The binder covers a mostly helical surface on an outer membrane protein from Coxiella, a stretch that runs from a cluster of charged side chains, past polar and aromatic ones, to a proline and an alanine. The binder, a 70-residue minibinder, meets it with two helices.

Target sequence: MNPLYRQKILISALAILTLSFTACARKPAPPPPPFSVLRVTTPLTHARQKALAATLQSRGVQMIQQGSRLQLILPVNRFFLPQTTTVKEKHIETLRLIALYLHNYKRTHIVHYPIKVYAFSGTVHSRRYRDYESNQYAQVIGSFLWNHGFSPAQLSVVGFGAKHPIASYRTPEGNAFNRRVMIQVN

Starting binder: VSEKFKIVLKWIIFYFLSKIKYVADQYDHLKEKGELNEKNLRHLIDQIIKSYKDFVKEVKELIKEEEAAQ

Predicted structure:
């Protein structure tokens, strides 16, 4: 009996067996749809809402939650093109994901309207320029939200200039950190 | 009147006009959605009134600053 012939039969039988085993294996569950294909009002499971929070944080959104109070902080230097009120192209999707997150947040929490869209500038320029600049940042984010499922009446859109710092103005890092848009629920 | 007064007044006017433009953008959005109801229109009017009050306050403050500088 030819040993090479027996080996070829054995290898072929093993290949058939492995194919049969893989054909009998359980189908993996389909992956959930990516966030990019969801409408902003799409209901999310708790697990998907948590994954969305992690995605927002990886995209530069600071998120602070204390009970029903939610704060989202968007650094101006990160979200806007320098010296403009234009949102960076890559952050258009980030803002859409914020809207998706907020629409799902109100499904699990009592929301006391209006949602606050407050913006802040650094200490450069006059007070009147800082008030104007911060108001422009707030209006850009506010208009994005009422174009993405919120009513204008549900929003309070205010620029505060250099008021209410969250870091020292004495360092470049602190001054940059103070230049932000805050979205606050409750 | 000083050059400072003229420059600052232009910024005060520009800021007021930018807030009114923001109200107009909201009006257009609400009209497109068929949501120009009493509640939403009242909200727009309140923003106009607040914007005007803020404008008057800033002009009065600028006049005081100019008078104090003379």
């Amino acid at each position: 009996m030819n040993p090479l012939y027996r080996q070829k039969i054995l290898i072929s039988a093993l290949a058939i067996l492995t194919l049969s085993f893989t054909a009998c294996a359980r189908k993996p569950a389909p992956p959930p749809p990516p966030f990019s294909v969801l409408r902003v009002t799409t209901p999310l499971t708790h697990a998907r809402q948590k994954a969305l929070a992690a995605t927002l944080q990886s995209r530069g959104v600071q998120m602070i939650q204390q009970g029903s109070r939610l704060q989202l902080i968007l650094p101006v230097n990160r979200f806007f093109l320098p010296q403009t009120t234009t949102v960076k192209e890559k952050h258009i999707e980030t803002l859409r994901l914020i809207a998706l997150y907020l629409h799902n947040y109100k499904r699990t929490h009592i929301v006391h309207y209006p949602i606050k869209v407050y913006a802040f500038s650094g200490t450069v320029h006059s007070r009147r320029y800082r008030d104007y600049e911060s108001n422009q940042y707030a209006q850009v984010i506010g208009s994005f939200l009422w174009n993405h499922g919120f009513s204008p009446a549900q929003l309070s859109v205010v620029g505060f200039g250099a008021k209410h710092p969250i870091a020292s103005y004495r360092t470049p890092e602190g001054n940059a950190f103070n230049r932000r848009v805050m979205i606050q629920v409750n | 009147v000083s050059e400072k007064f003229k420059i600052v007044l232009k910024w005060i006017i520009f800021y007021f006009l930018s807030k009114i433009k923001y109200v107009a953008d909201q009006y257009d959005h609400l009209k497109e959605k068929g949501e120009l109801n009493e509640k939403n229109l009242r909200h727009l009017i309140d923003q106009i009134i607040k914007s005007y009050k803020d404008f008057v306050k800033e002009v009065k403050e600028l006049i005081k600053e100019e008078e104090a500088a003379q």

Every structure and outcome here is a model's prediction, not a laboratory measurement. Each step makes one edit to the binder and is compared with the parent sequence, the best design up to that point.

What happens to predicted binding if we go with Glu58Trp? Result: It gets much weaker. In the binder's second helix, Glu58 forms salt bridges with the target's Arg127 and Arg128. Tryptophan is bulky and uncharged, so it cannot replace them, and the model finds no convincing way to dock the variant.

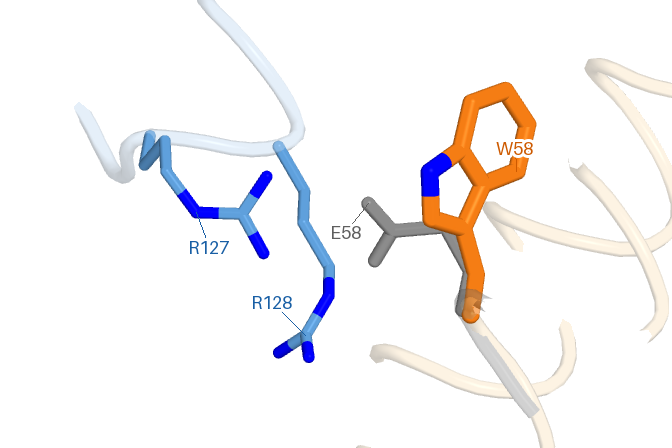
Glu58Trp, overlaid on the parent pose, by target Arg127 and Arg128, with the old side chain gray, the new one orange and target residues blue. Here and below, any dashes link polar atoms that lie close in one sampled model; the description keeps to bonds found in a majority of the models.

True or false: Gln26Gly is predicted to bind less tightly than the parent sequence? Result: True, far less tightly. Gln26, in the first helix, rests against the target's Trp146 and Pro152. Glycine removes that side chain and tends to destabilize helices, and either effect could explain why no reliable complex emerges.

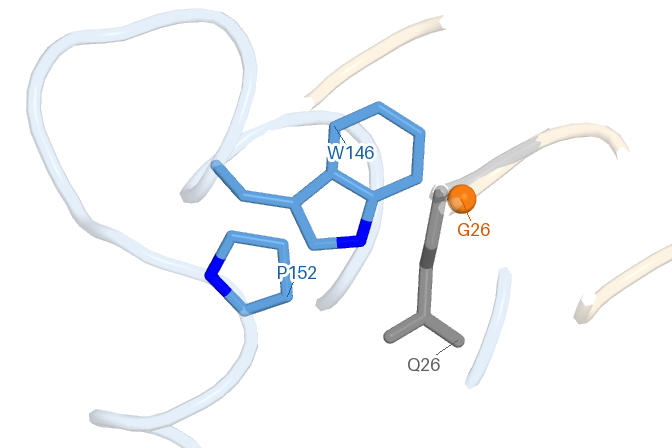
Gln26Gly, overlaid on the parent pose, by target Trp146 and Pro152.

Is Tyr22Leu better, worse or the same for predicted binding? Result: Much worse. From the first helix, Tyr22 lies against the target's Gln139, Ser143 and Trp146, and hydrogen-bonds to that tryptophan. Leucine has neither the broad ring nor the hydroxyl, and the variant's placement becomes uncertain.

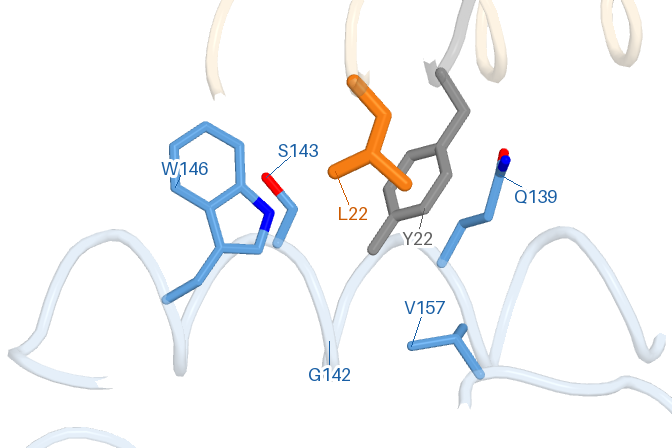
Tyr22Leu with target Gln139, Ser143 and Trp146.

Is Ser18Tyr bad news for predicted binding? Result: Yes, very bad news. Ser18, a turn away from Tyr22, hydrogen-bonds to the target's Gln136. Tyrosine also has a hydroxyl, but carries it at the end of a large ring that probably does not fit. No dependable pose results.

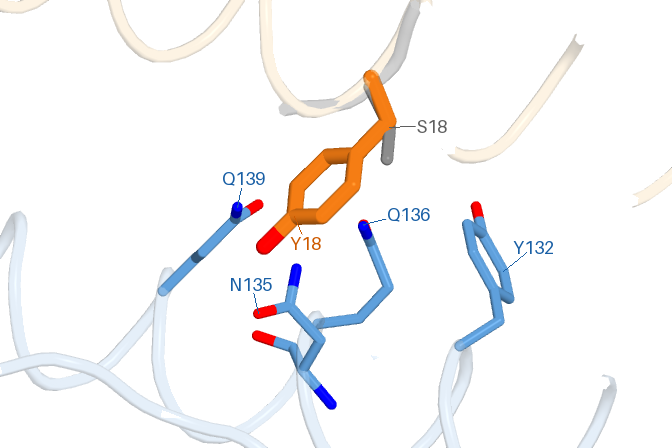
Ser18Tyr, overlaid on the parent pose, by target Asn135, Gln136 and Gln139.

How does Tyr22Met fare in the prediction? Result: It fares far worse, with no clear docking. Methionine is more flexible than leucine, but it too lacks tyrosine's flat face and its hydrogen bond to the target's Trp146. Hydrophobic character alone seems insufficient here.

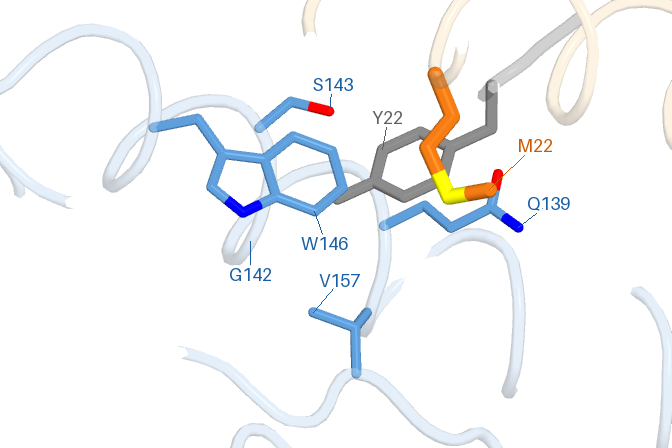
Tyr22Met with target Gln139, Ser143 and Trp146.

What does Glu58Gln do to predicted binding? Result: It weakens it sharply, and the model cannot settle on a pose. Glutamine keeps nearly the shape of glutamate while dropping its charge. That points to the salt bridges with the target's Arg127 and Arg128 as the thing this position supplies.

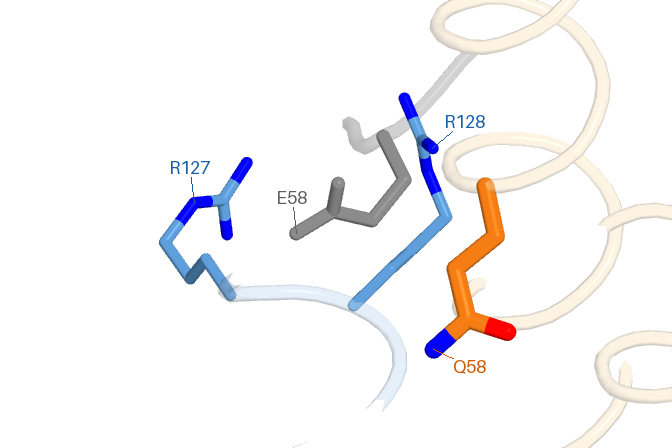
Glu58Gln with target Arg127 and Arg128.

True or false: Glu58Arg is expected to bind less tightly than the parent sequence? Result: True, by a wide margin. Glu58 sits near the target's negative Asp131, so a positive charge might seem attractive. But arginine would also face the target's Arg127 and Arg128, likely trading salt bridges for repulsion, and no trustworthy complex appears.

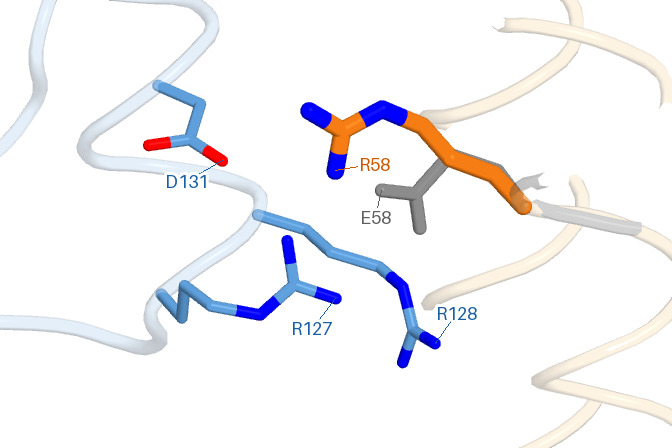
Glu58Arg, overlaid on the parent pose, by target Arg127, Arg128 and Asp131.

Is His43Phe better, worse or the same for modelled binding? Result: Much better. In the second helix, His43 touches the target's Pro152 and Ala153 and hydrogen-bonds to the proline's backbone. Phenylalanine gives up that bond but keeps the packing, and its nonpolar ring probably suits these nonpolar neighbours better.

Contacts also appear elsewhere. The binder's Trp11 reaches the target's Arg128, while Ser18 hydrogen-bonds to the target's Asn135 and, through its backbone, to Gln139. His43Phe joins the parent sequence.

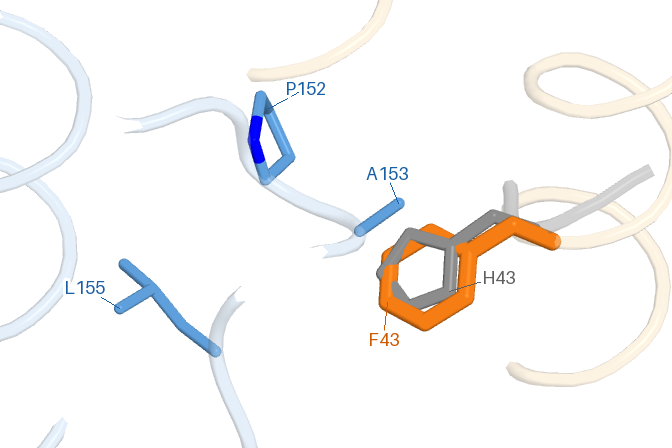
His43Phe with target Pro152, Ala153 and Leu155.

Is Asp25Val bad news for predicted binding? Result: Yes, seriously so. Asp25, in the first helix, leans on the target's Trp146, and with valine there the docking is no longer credible. Valine's branched shape is unfavourable in helices, which may contribute, but the original contact does not explain so large a loss.

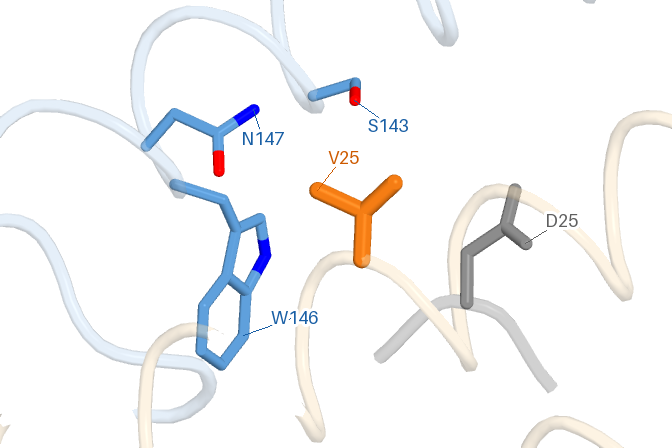
Asp25Val with target Ser143, Trp146 and Asn147.

How is Tyr15Leu predicted to fare against the parent sequence? Result: It fares better. At this first-helix position, leucine meets the same target residues as tyrosine does: Asp131, Tyr132 and Asn135. The binder's Ser18 also gains another hydrogen bond to the target's Gln139, so the smaller side chain may let the helix settle more snugly. Tyr15Leu is carried forward.

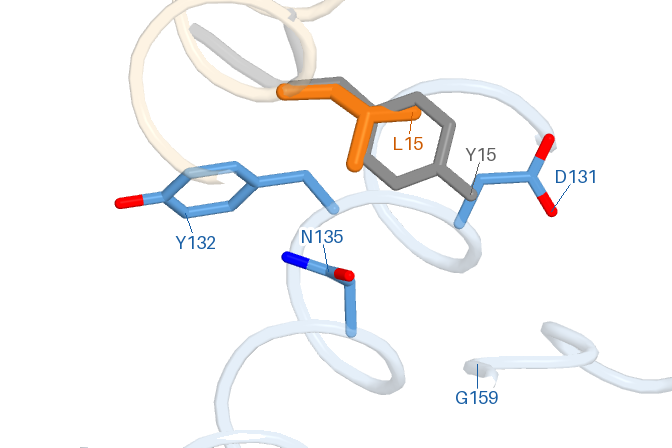
Tyr15Leu with target Asp131, Tyr132 and Asn135.

What happens to computed binding with Tyr22Thr? Result: It falls steeply, leaving the pose unresolved. In the current parent sequence, Tyr22 reaches the target's Val157 as well as Gln139, Ser143 and Trp146. Threonine offers a hydroxyl, but is probably too short to span that surface or bond to the tryptophan.

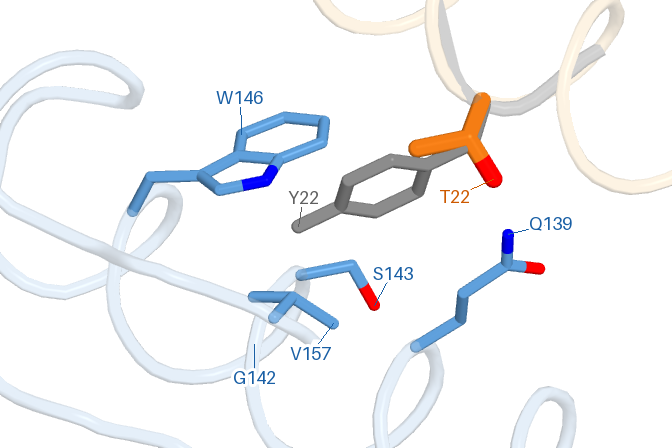
Tyr22Thr, overlaid on the parent pose, by target Gln139, Ser143, Trp146 and Val157.

True or false: Tyr22Met, now alongside Phe43 and Leu15, is predicted to bind less tightly than the parent sequence? Result: True, much less tightly. Again the model offers no firm placement. The gains elsewhere apparently cannot make up for losing tyrosine's packing and its hydrogen bond to the target's Trp146.

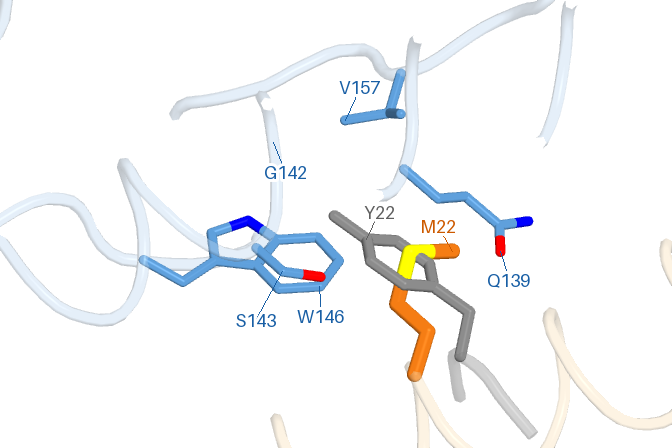
Tyr22Met with target Gln139, Ser143, Trp146 and Val157.

Is Phe14His better, worse or the same in the prediction? Result: About the same. Either ring, projecting from the first helix, rests on the target's Tyr132, which suggests that this contact tolerates a more polar partner. The parent sequence keeps Phe14.

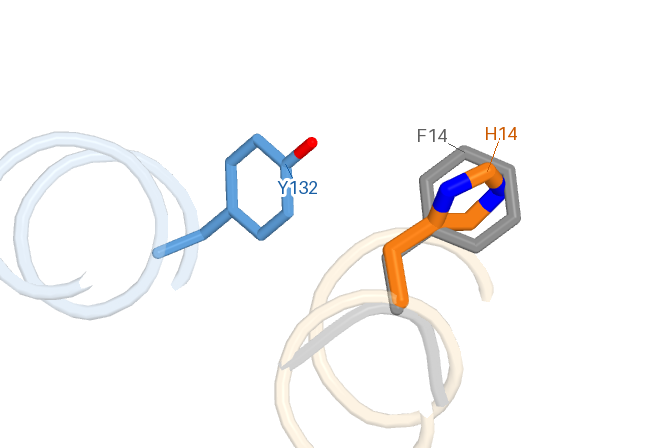
Phe14His with target Tyr132.

Is Val8Asp bad news for expected binding? Result: No, it is good news. Val8, early in the first helix, only packs against the target's Arg128. Aspartate keeps that contact, adds a salt bridge to it and hydrogen-bonds to the target's Ser126. The binder's Leu62 now touches Arg128 too. The new polar bonds seem to outweigh a drawback, the binder's positive Lys4 coming close to the same arginine. Val8Asp enters the parent sequence.

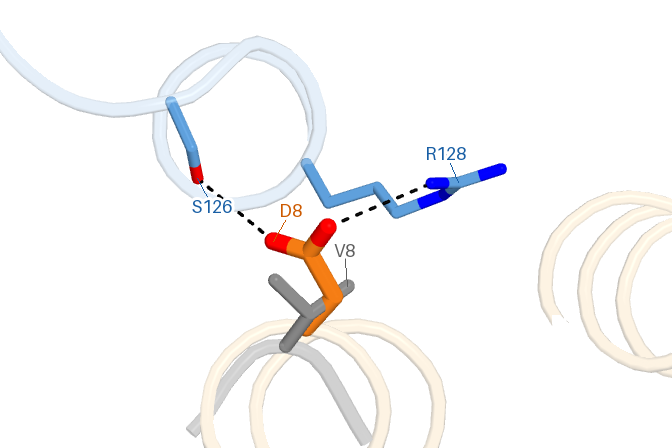
Val8Asp with target Ser126 and Arg128.

How does Asp8Glu fare in the model? Result: About equally. The longer acid preserves the hydrogen bond to the target's Ser126, along with the packing and salt bridge at Arg128. The binder's Lys4 is no longer near that arginine, though this brings no clear benefit. Charge appears to matter more than length, and Asp8 stays.

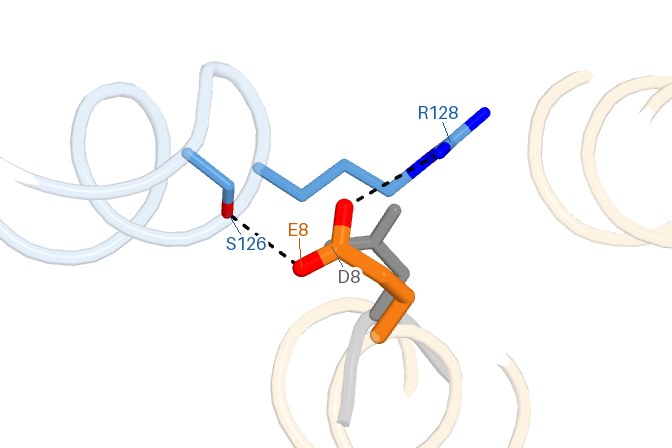
Asp8Glu with target Ser126 and Arg128.

What happens to predicted binding if we go with Leu30Met? Result: It is roughly unchanged. From the far end of the first helix, leucine and methionine both lie against the target's Pro152. Either nonpolar chain seems adequate, and Leu30 remains.

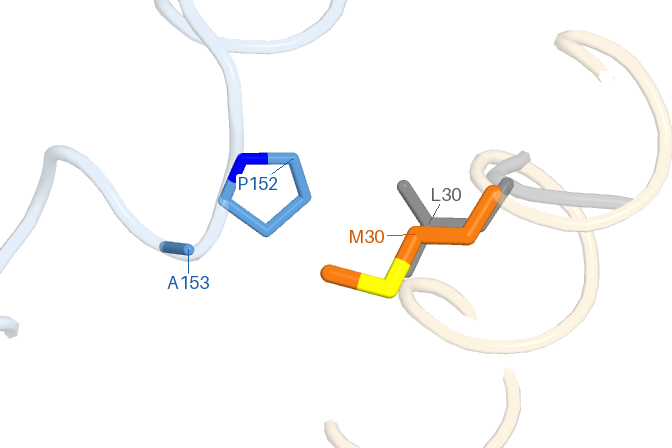
Leu30Met with target Pro152 and Ala153.

True or false: Ile12Tyr is predicted to bind less tightly than the parent sequence? Result: True. Ile12, in the first helix, sits against the target's Arg128. Tyrosine holds that contact and adds hydrogen bonds to the target's Arg127 and Asp131. The binder's Glu65 also gains a salt bridge to Arg127, and its Glu58 is no longer close to Asp131.

Yet Glu58 loses its salt bridge to the target's Arg128, and the binder's Leu62 loses touch with that arginine. The larger ring plausibly disturbs an arrangement worth more than the new bonds, so Ile12 is retained.

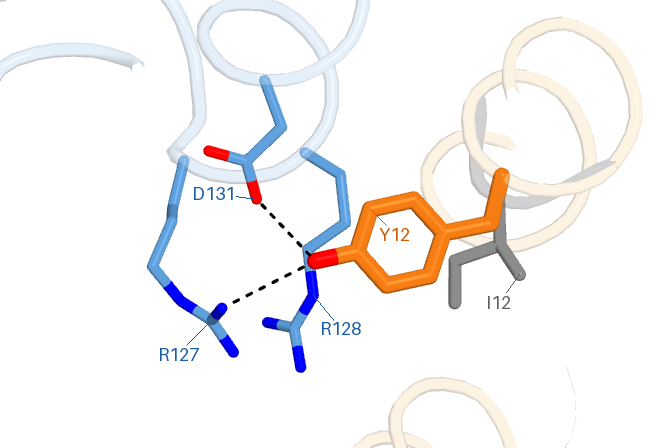
Ile12Tyr with target Arg127, Arg128 and Asp131.

The best design overall combines His43Phe, Tyr15Leu and Val8Asp. It is predicted to bind far better than the starting binder, and the model is confident of its interface.

Final binder: VSEKFKIDLKWIIFLFLSKIKYVADQYDHLKEKGELNEKNLRFLIDQIIKSYKDFVKEVKELIKEEEAAQ

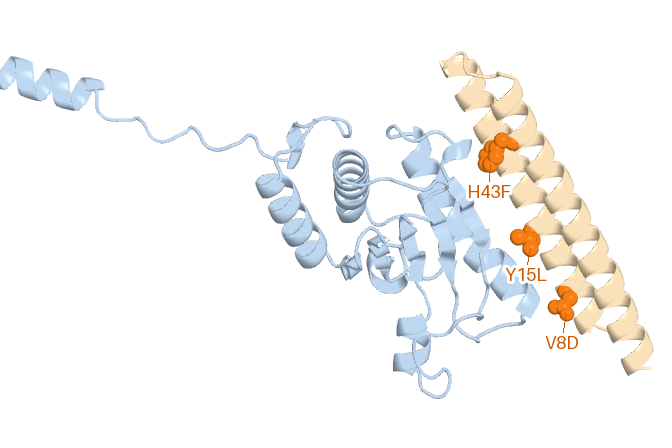
The final complex, with the target pale blue, the binder pale orange and the side chains changed from the start shown as orange spheres.

So what does this target want from a binder? Around the target's Arg127 and Arg128, the predictions favor negative charge: glutamate at binder position 58 and either acid at position 8, with Glu65 adding a further salt bridge. They disfavor a neutral or positive residue at 58, and prefer isoleucine to a bulky tyrosine at 12.

Along the middle of the site, they favor leucine over tyrosine at binder position 15, and a small serine at 18 to hydrogen-bond with the target's Asn135, Gln136 and Gln139. Position 14 accepts phenylalanine or histidine. Position 22 calls for tyrosine, whose ring and hydrogen bond to the target's Trp146 are not matched by leucine, methionine or threonine.

Near the target's Trp146 and Pro152, the predictions favor keeping the binder's Asp25 and Gln26, and avoiding valine and glycine at those respective positions. The target's Pro152 and Ala153 appear to prefer nonpolar company: phenylalanine at binder position 43, even at the cost of a hydrogen bond, with either leucine or methionine at 30 against the proline.